# Reading a nanobody's interface with riboflavin kinase

The starting design is a nanobody whose three binding loops, CDR1 to CDR3, lie across a helix and the neighbouring strands of its target, an archaeal riboflavin kinase. None of these binders has been made or tested, so every structure and outcome is a prediction.

The target: MMVRIRGKVFSGKGEGKHYLKKSEYREFFSELLGGSVYPGTLNLRLAQKWGELKNWSSYKPKSYGKIFYKLGKLHQRDLSIPIVLVRPVLTDYEEKIIEVVARQHLKKELNLHDGDVVTIE

The starting nanobody: QVQLQESGGGLVQAGGSLRLSCAASGTISNFINMGWYRQAPGKERELVASINSADWTFYADSVKGRFTISRDNAKNTVYLQMNSLKPEDTAVYYCAVALLDVDRGNVLTRYWGQGTQVTVSS

A model of the two together, with the target as the first chain:
Amino acid sequence: MMVRIRGKVFSGKGEGKHYLKKSEYREFFSELLGGSVYPGTLNLRLAQKWGELKNWSSYKPKSYGKIFYKLGKLHQRDLSIPIVLVRPVLTDYEEKIIEVVARQHLKKELNLHDGDVVTIE
Amino acid sequence: QVQLQESGGGLVQAGGSLRLSCAASGTISNFINMGWYRQAPGKERELVASINSADWTFYADSVKGRFTISRDNAKNTVYLQMNSLKPEDTAVYYCAVALLDVDRGNVLTRYWGQGTQVTVSS
């Protein structure tokens, strides 16, 4: 059953850029999304805790830490973009913070700014 | 621990069709991606088509509209329907599966088939 959640864009500490520079993580996400991914994340503050979402999967790179992820879609107006939801690597984020990996540079392609609202499914 | 067996390759005239099959002899319920790659002599192996765990399909631009990837209800077999074949499609076609190895803490592991020759004559 599909769950749609609103999320507000914000600028994080750049954590996604660090791990997406590593080829092991990029290769994994590229397998999921069928092509090269943008080496950065879109950070969202969700309207509800990500712990309330079900069916998280995990991935363990050979050289780096385990991550938890979920396949999904990001909706903005009439666009629907395949994405991967990733739990934040650093634990100092609230349970409402999620990182988004996509093939596109989402902020640029969707002209998003901090505070803008998107829908996650 | 996963073994892949391709079938369906062969010689066909340009404009013809072939259907490749790839049967997995193991558990692939935790797969990330299943797909077909091809390699012509002197060229690098390239992705042709793939299907991920959410049944999203992806195709190389050179085969869009001509090839269709699918898998059966048991999800242990992946197919590549190849229509309107061209001499440029001549290659060895390899089945591949990427999965998370549960016994190793979900490490990404890839398995390859032996390959099946597809030859398209003009």
């Amino acid at each position: 059953m599909m769950v749609r959640i609103r999320g507000k864009v914000f600028s994080g500490k750049g954590e996604g850029k660090h791990y997406l520079k590593k080829s092991e993580y990029r290769e994994f996400f590229s397998e999921l999304l069928g092509g090269s991914v943008y080496p950065g994340t879109l950070n969202l503050r969700l309207a509800q805790k990500w712990g309330e979402l079900k069916n998280w999967s995990s991935y363990k790179p050979k050289s780096y830490g385990k991550i938890f992820y979920k396949l999904g879609k990001l909706h903005q107006r009439d666009l629907s973009i395949p994405i991967v939801l990733v739990r934040p690597v650093l634990t100092d984020y609230e349970e409402k913070i999620i990182e988004v990996v996509a093939r596109q540079h989402l902020k640029k392609e969707l002209n998003l700014h901090d505070g803008d609202v998107v829908t996650i499914e | 621990q996963v073994q892949l067996q391709e079938s369906g390759g062969g010689l066909v005239q340009a404009g013809g069709s072939l259907r490749l099959s790839c049967a997995a002899s193991g558990t692939i319920s935790n797969f990330i991606n299943m797909g077909w790659y091809r390699q012509a002599p002197g060229k690098e192996r390239e992705l042709v088509a793939s299907i991920n765990s959410a049944d999203w399909t992806f195709y190389a631009d050179s085969v869009k509209g001509r090839f269709t990837i699918s898998r059966d209800n048991a999800k242990n077999t992946v197919y590549l329907q190849m229509n309107s074949l061209k001499p440029e499609d001549t290659a060895v076609y390899y089945c591949a599966v990427a999965l998370l190895d549960v016994d190793r803490g979900n490490v990404l592991t890839r398995y390859w088939g032996q390959g099946t020759q597809v030859t398209v004559s003009s």

Numbering runs sequentially along each chain and follows no antibody scheme.

The target's helix presents Phe28, Glu31, Leu32 and Leu33. The binder meets it with Ile32 and Asn33 from CDR1, Asn52 and Phe58 from CDR2, and Ala98, Leu100, Leu108 and Arg110 from CDR3. To one side, the binder's Trp56 rests on the strands around target Leu71 and Pro82. Elsewhere, its Asn106 and Val107 follow the target chain from Ser58 to Lys62.

## 1. Leu100→Tyr

What happens if Leu100 in the binder's CDR3 becomes tyrosine? The modelled interaction gets much weaker than in the starting design. Leucine sits against target Phe28 and Tyr59. Tyrosine keeps Tyr59 but trades Phe28 for Lys60, hydrogen bonding to its backbone, while binder Asn33 gains a bond to the backbone of target Glu31. The new bonds apparently cannot make up for a poorer fit of the large ring.

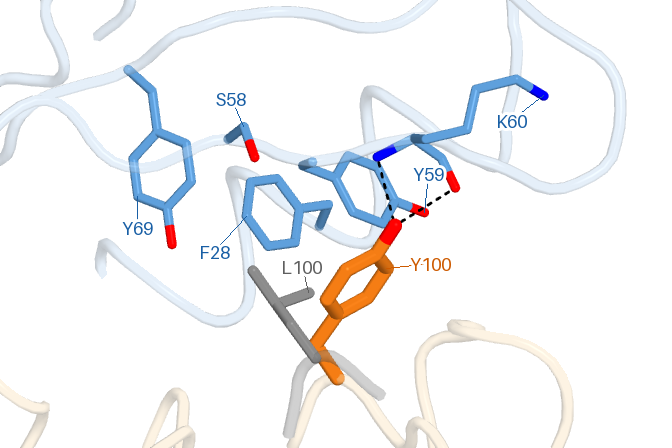
Leu100→Tyr is shown with the old side chain in gray, the new one in orange, and target residues including Phe28, Tyr59 and Lys60 in blue. Dashes in these pictures mark polar contacts in a single prediction; the text counts only contacts that most of the models share.

## 2. Asn33→Asp

Can aspartate, almost identical in shape, stand in for the binder's Asn33 in CDR1? The predicted loss is large. Asparagine touches and hydrogen bonds to target Glu31, whereas the variant cannot be placed reliably on the target. Charge is the likely reason, since aspartate would set one carboxylate against another.

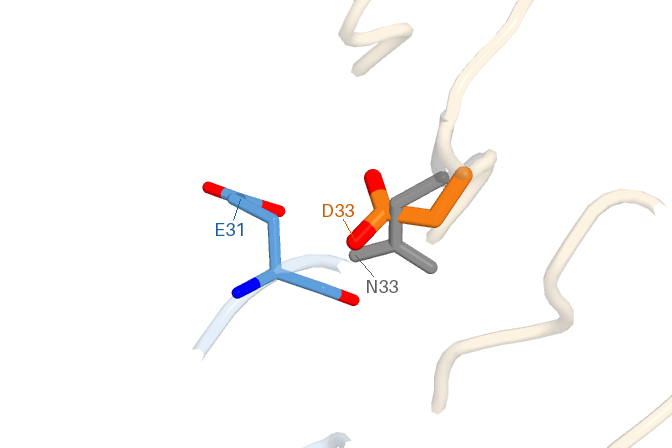
Asn33→Asp is laid onto the earlier design's pose beside target Glu31.

## 3. Asn33→Val

How about an uncharged valine at the same position? Predicted affinity is far lower. Valine still touches target Glu31, though without the hydrogen bond, and its neighbours loosen: binder Ile32 leaves Glu31, and binder Leu100 and Leu108 leave target Phe28. A side chain that branches so near the backbone may crowd this spot.

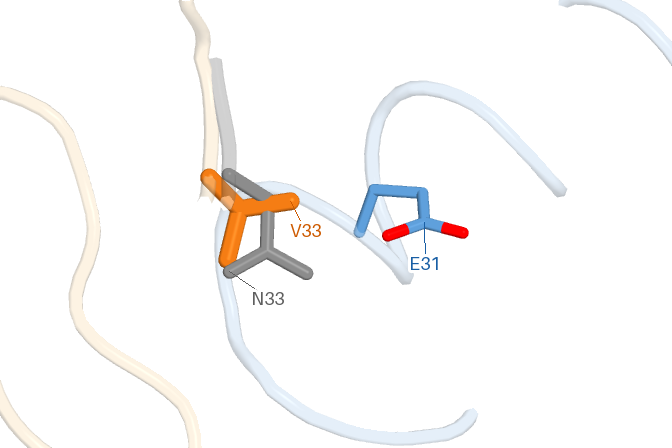
Asn33→Val appears next to target Glu31.

## 4. Phe58→Leu + Asn106→Arg + Arg110→Phe

What comes of combining Phe58→Leu in CDR2 with Asn106→Arg + Arg110→Phe in CDR3? The variant badly underperforms in silico and has no dependable pose. In the starting design, Phe58 covers target Leu33 and Gly34, Asn106 hydrogen bonds to target Ser58 and the Lys60 backbone, and Arg110 forms a salt bridge with target Glu31. Removing that charge pair is plausibly costly, but the swaps cannot be judged separately.

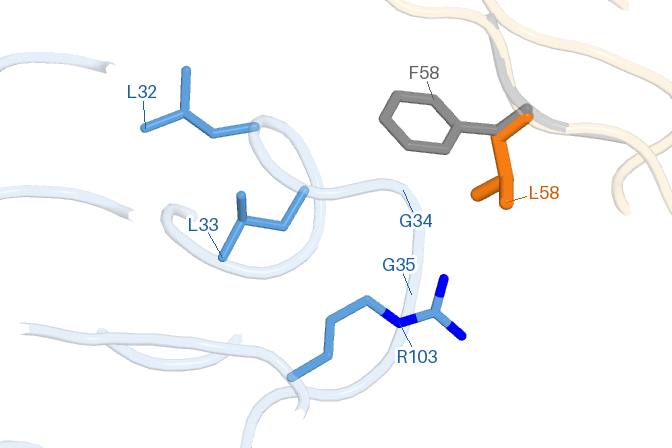
Phe58→Leu is overlaid on the earlier pose near target Leu32, Leu33 and Gly34.

## 5. Leu108→Glu

Would glutamate suit the place of Leu108 in the binder's CDR3? This swap is predicted to be harmful. Leucine lies against target Phe28, but the variant docks differently, with glutamate touching target Pro82 and forming a salt bridge to target Arg103. A carboxylate is probably a poor partner for the aromatic ring, and a salt bridge found elsewhere need not compensate.

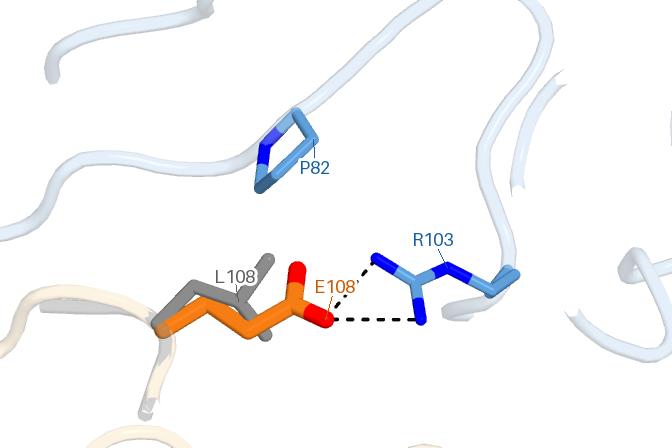
Leu108→Glu is shown by target Pro82 and Arg103, with the old binder laid onto the new pose.

## 6. Asn52→Trp

What does tryptophan do in place of the binder's Asn52 in CDR2? It brings a steep predicted loss. Asparagine hydrogen bonds to the backbone of target Leu32, and with tryptophan no convincing pose emerges. A position so close to the target's main chain probably lacks room for a double ring.

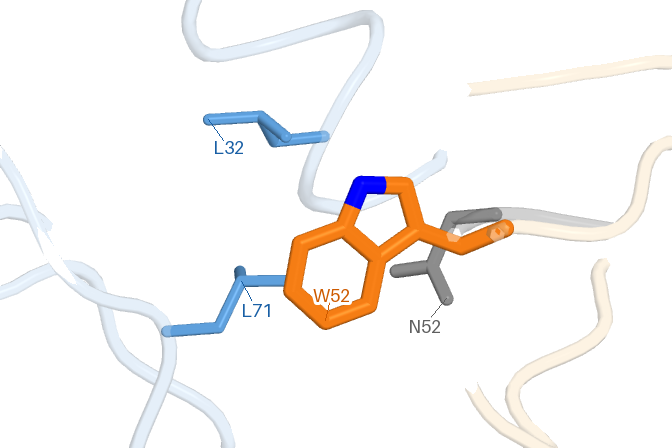
Asn52→Trp is superimposed on the earlier pose beside target Leu32 and Leu71.

## 7. Asn52→Val + Trp56→Gly + Phe58→Trp

How does CDR2 respond to Asn52→Val + Trp56→Gly + Phe58→Trp? The modelled interaction gets far weaker, and the binder's placement becomes uncertain. Valine cannot make asparagine's bond to target Leu32. Glycine removes the ring that covers target Leu71, Gly72, Lys73 and Pro82, and tryptophan adds bulk where phenylalanine meets target Leu33 and Gly34. Any of these could matter. The starting design remains the best design so far.

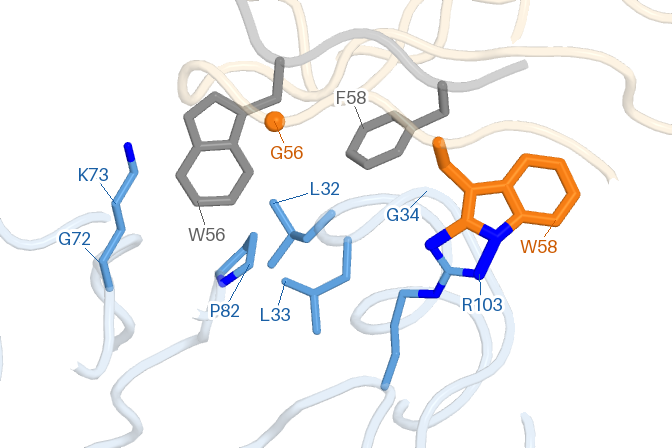
Trp56→Gly + Phe58→Trp are drawn with target Leu33, Gly34, Gly72, Lys73 and Pro82.

## 8. Asn33→Ala

Back in CDR1, what if the binder's Asn33 becomes alanine? Predicted affinity is higher, and this becomes the best design so far. Alanine gives up the hydrogen bond to target Glu31 but still touches it. Binder Phe58 now reaches target Pro82, while binder Leu100 slips off target Phe28.

So that hydrogen bond is dispensable. Taken with aspartate and valine, the result suggests that a small, neutral, unbranched side chain lets the surrounding loops settle best.

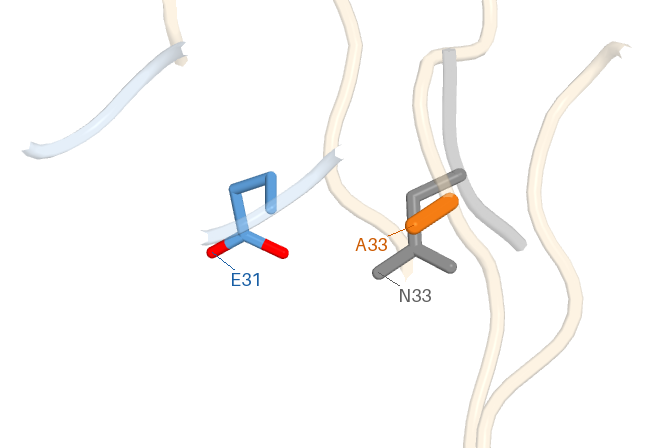
Asn33→Ala is shown beside target Glu31.

## 9. Asn52→Phe + Leu100→Ile + Leu108→Val

With Ala33 carried forward, how does Asn52→Phe + Leu100→Ile + Leu108→Val fare? The combination is predicted to be very harmful and yields no trustworthy pose. Phenylalanine cannot keep CDR2's hydrogen bond to target Leu32. In CDR3, Leu100 rests on target Tyr59 and Leu108 on target Glu27 and Phe28, and their replacements are still hydrophobic but differently shaped. The lost bond, the altered shapes or both may be responsible.

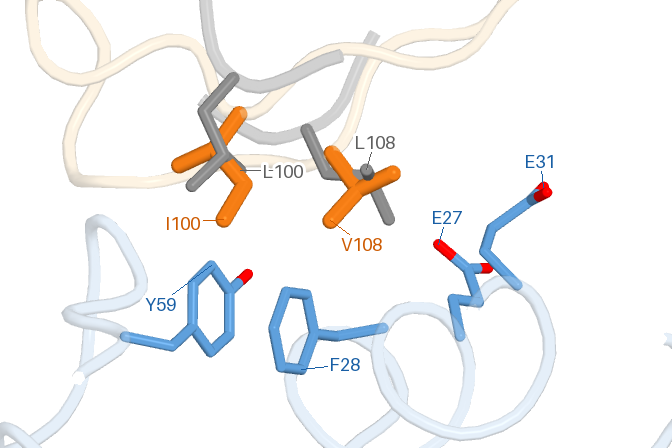
Leu100→Ile + Leu108→Val are laid onto the earlier pose near target Glu27, Phe28, Glu31 and Tyr59.

## 10. Val107→Arg

What follows when Val107 in the binder's CDR3 becomes arginine? Predicted affinity stays about the same, and the swap is not kept. Valine leans on target Lys62, and arginine puts a second positive charge near that lysine. Both side chains are long and flexible, which may let them ease the repulsion.

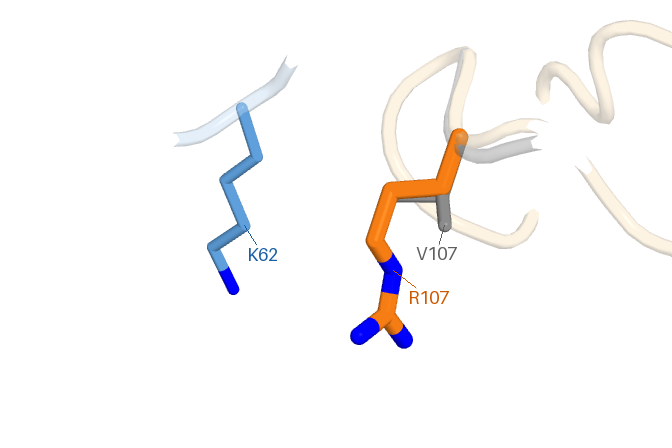
Val107→Arg appears alongside target Lys62.

## 11. Asp103→Ser

And if Asp103, in the same binder loop, becomes serine? The swap is predicted to be harmless but no real help, so aspartate stays. Neither residue makes lasting contact with the target, which probably explains why the charge matters so little.

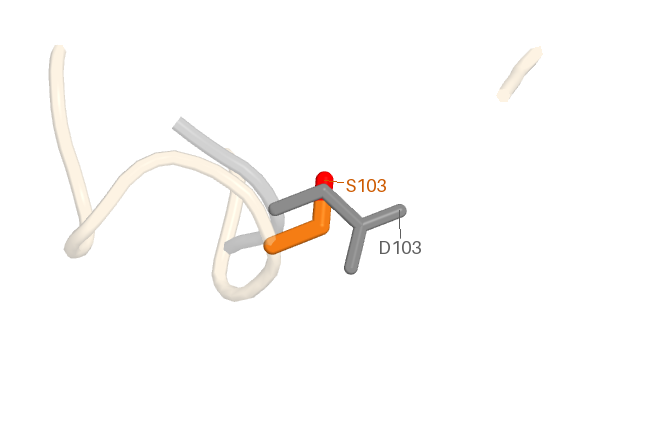
Asp103→Ser is shown with no target residue near enough to draw.

## 12. Ile28→Leu + Thr57→Pro + Val107→Arg

What about one swap in each binder loop, Ile28→Leu + Thr57→Pro + Val107→Arg? The modelled interaction gets stronger, and all three join Ala33 in the best design so far. Binder positions 28 and 57 have no steady hold on the target before or after. Arg107 lies against target Lys62, as valine does, despite the like charge. Binder Leu100 regains target Phe28, while Ala33 loses touch with target Glu31.

Arginine alone makes little difference in round 10, so the gain presumably needs at least one other swap. Proline might stiffen CDR2, or leucine adjust CDR1, but the contacts do not settle it.

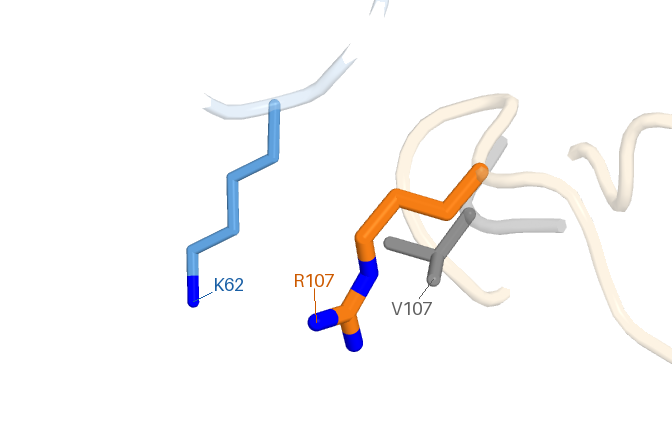
Val107→Arg is drawn with target Lys62.

## 13. Ile32→Arg

Can arginine take over from the binder's Ile32 in CDR1? Predicted affinity is much lower. Isoleucine nestles among target Phe28, Glu31 and Leu32, while the variant finds no reliable position. Although arginine could in principle pair with the glutamate, this largely hydrophobic niche seems ill suited to a long, charged side chain.

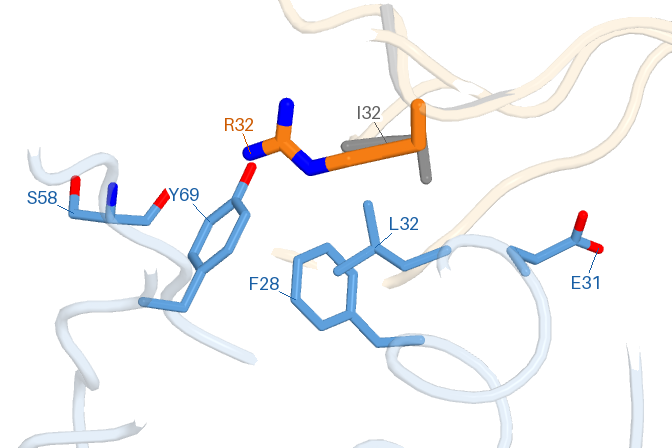
Ile32→Arg is overlaid on the earlier pose among target Phe28, Glu31 and Leu32.

## 14. Asn52→Ser

Does a small polar serine serve in place of the binder's Asn52? The result is a large predicted loss. Asparagine both touches target Leu32 and bonds to its backbone, whereas serine only grazes target Leu32 and Leu71. A new contact between binder Ala54 and that Leu71 does not make up the difference. Serine can donate a hydrogen bond, but it is probably too short to deliver this one.

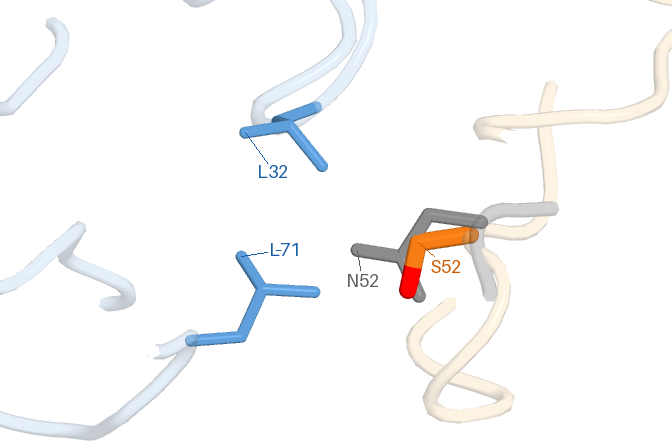
Asn52→Ser is shown near target Leu32 and Leu71.

## 15. Ser53→Glu

One step along CDR2, what does Ser53→Glu do? The modelled interaction is essentially unchanged, and serine stays. Serine just brushes target Leu32 and Leu71, while glutamate presses against both and also touches and hydrogen bonds to target Tyr69. The cost of drawing a charge out of water may cancel what those contacts offer.

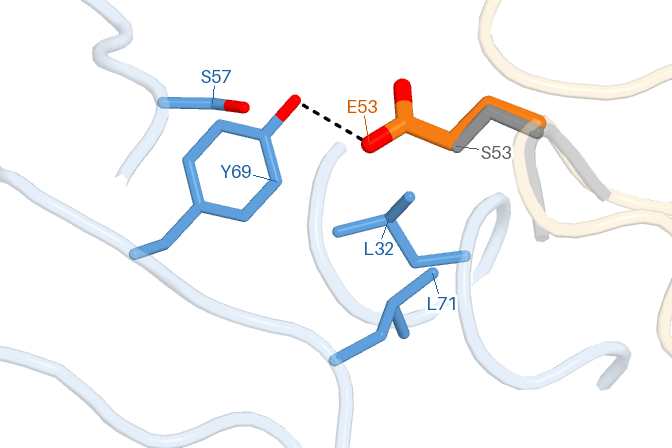
Ser53→Glu appears with target Leu32, Tyr69 and Leu71.

## 16. Phe58→Met + Arg107→Gly + Leu108→Tyr

Where does Phe58→Met + Arg107→Gly + Leu108→Tyr lead? In silico, it underperforms the best design so far by a wide margin. Methionine keeps target Leu33 and Gly34 but loses Pro82. Glycine exchanges contact with target Lys62 for a backbone hydrogen bond to target Lys60. Tyrosine keeps target Phe28, bonds to the Glu27 backbone and spreads onto Glu31 and Tyr59.

Meanwhile, binder Ala54 gains target Leu71, and binder Leu100 loses target Phe28. The lost packing or a floppier CDR3 may outweigh the additions, though no single swap can be blamed.

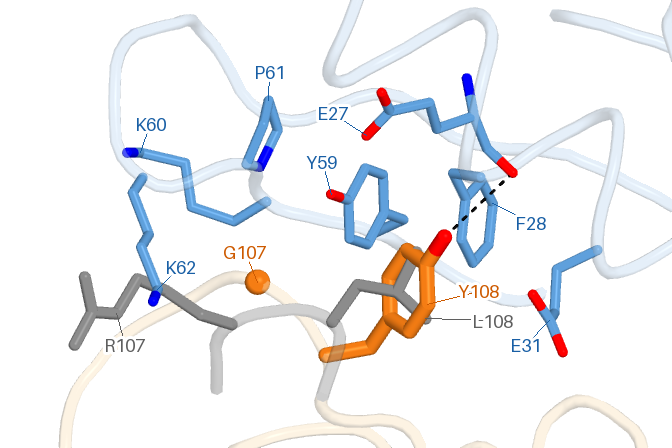
Arg107→Gly + Leu108→Tyr are drawn with target Glu27, Phe28, Glu31, Tyr59, Lys60 and Lys62.

## 17. Asn52→Ile + Phe58→Val + Asn106→Glu

What should we expect from Asn52→Ile + Phe58→Val + Asn106→Glu? Predicted affinity falls sharply, and no clear pose remains. Isoleucine cannot reproduce the hydrogen bond to target Leu32, and valine offers less surface than the ring spanning target Leu33, Gly34 and Pro82. Binder Asn106 by now only skims target Tyr59 and Lys60, so the CDR2 swaps look the likelier causes, although the new charge may contribute.

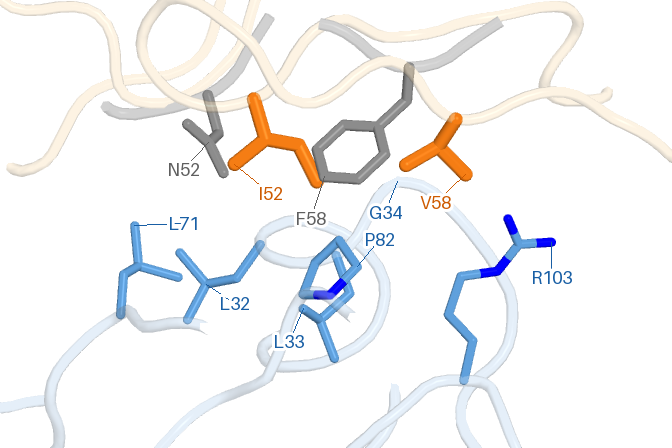
Asn52→Ile + Phe58→Val are shown near target Leu32, Leu33, Gly34 and Pro82.

## 18. Ile32→Ala + Phe58→Tyr + Arg107→Leu

How does the binder take Ile32→Ala + Phe58→Tyr + Arg107→Leu? The set is predicted to be strongly harmful and is not kept. Alanine retains target Phe28 and Leu32 but misses Glu31, and tyrosine retains target Leu33 and Gly34 but misses Pro82. Leucine still meets target Lys62, now without a like charge. Thinner packing by CDR1 and CDR2 is a plausible explanation, though these swaps are not tried singly.

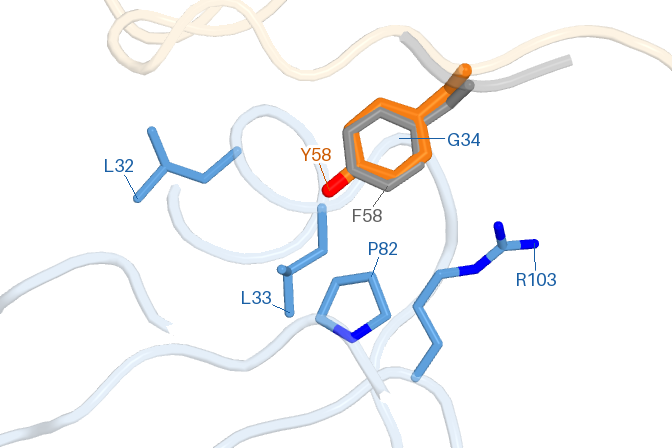
Phe58→Tyr appears beside target Leu33, Gly34, Pro82 and Arg103.

## The resulting design and what the target wants

The best design overall comes from round 12 and carries Ile28→Leu + Asn33→Ala + Thr57→Pro + Val107→Arg. It far outperforms the starting design in silico, and its interface is predicted with confidence.

Its sequence: QVQLQESGGGLVQAGGSLRLSCAASGTLSNFIAMGWYRQAPGKERELVASINSADWPFYADSVKGRFTISRDNAKNTVYLQMNSLKPEDTAVYYCAVALLDVDRGNRLTRYWGQGTQVTVSS

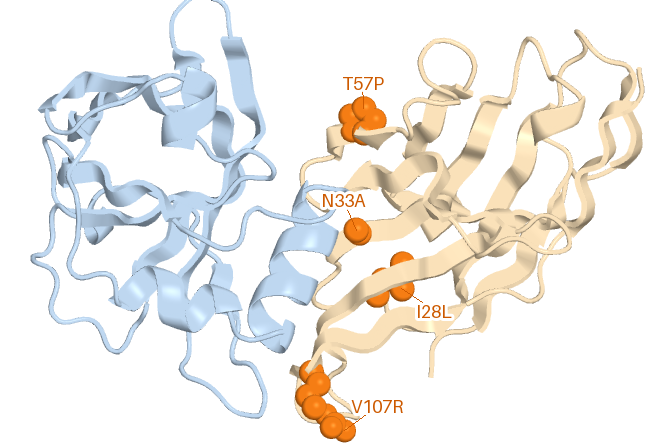
The whole final complex is shown with the target in pale blue, the binder in pale orange and the side chains that differ from the start as orange spheres.

The predictions favor closely fitted hydrophobic cover for the target's helix: binder Ile32, Leu100 and Leu108 around target Phe28, and binder Phe58 across target Leu33, Gly34 and Pro82. They also favor Asn52, whose amide reaches the backbone of target Leu32. The binder's broad Trp56 ring on the strands and its Arg110 salt bridge to target Glu31 look worth keeping, although these, like Phe58, are changed only alongside other residues.

At binder position 33, facing target Glu31, the preference is for small, neutral alanine. Binder positions 53, 103 and 107 each tolerate a change of charge. The predictions argue against an acid or valine at binder position 33, arginine at 32, glutamate at 108, tyrosine at 100, and either enlarging or shortening Asn52. Above all, they favor preserving the fit around the helix over collecting new contacts at its expense.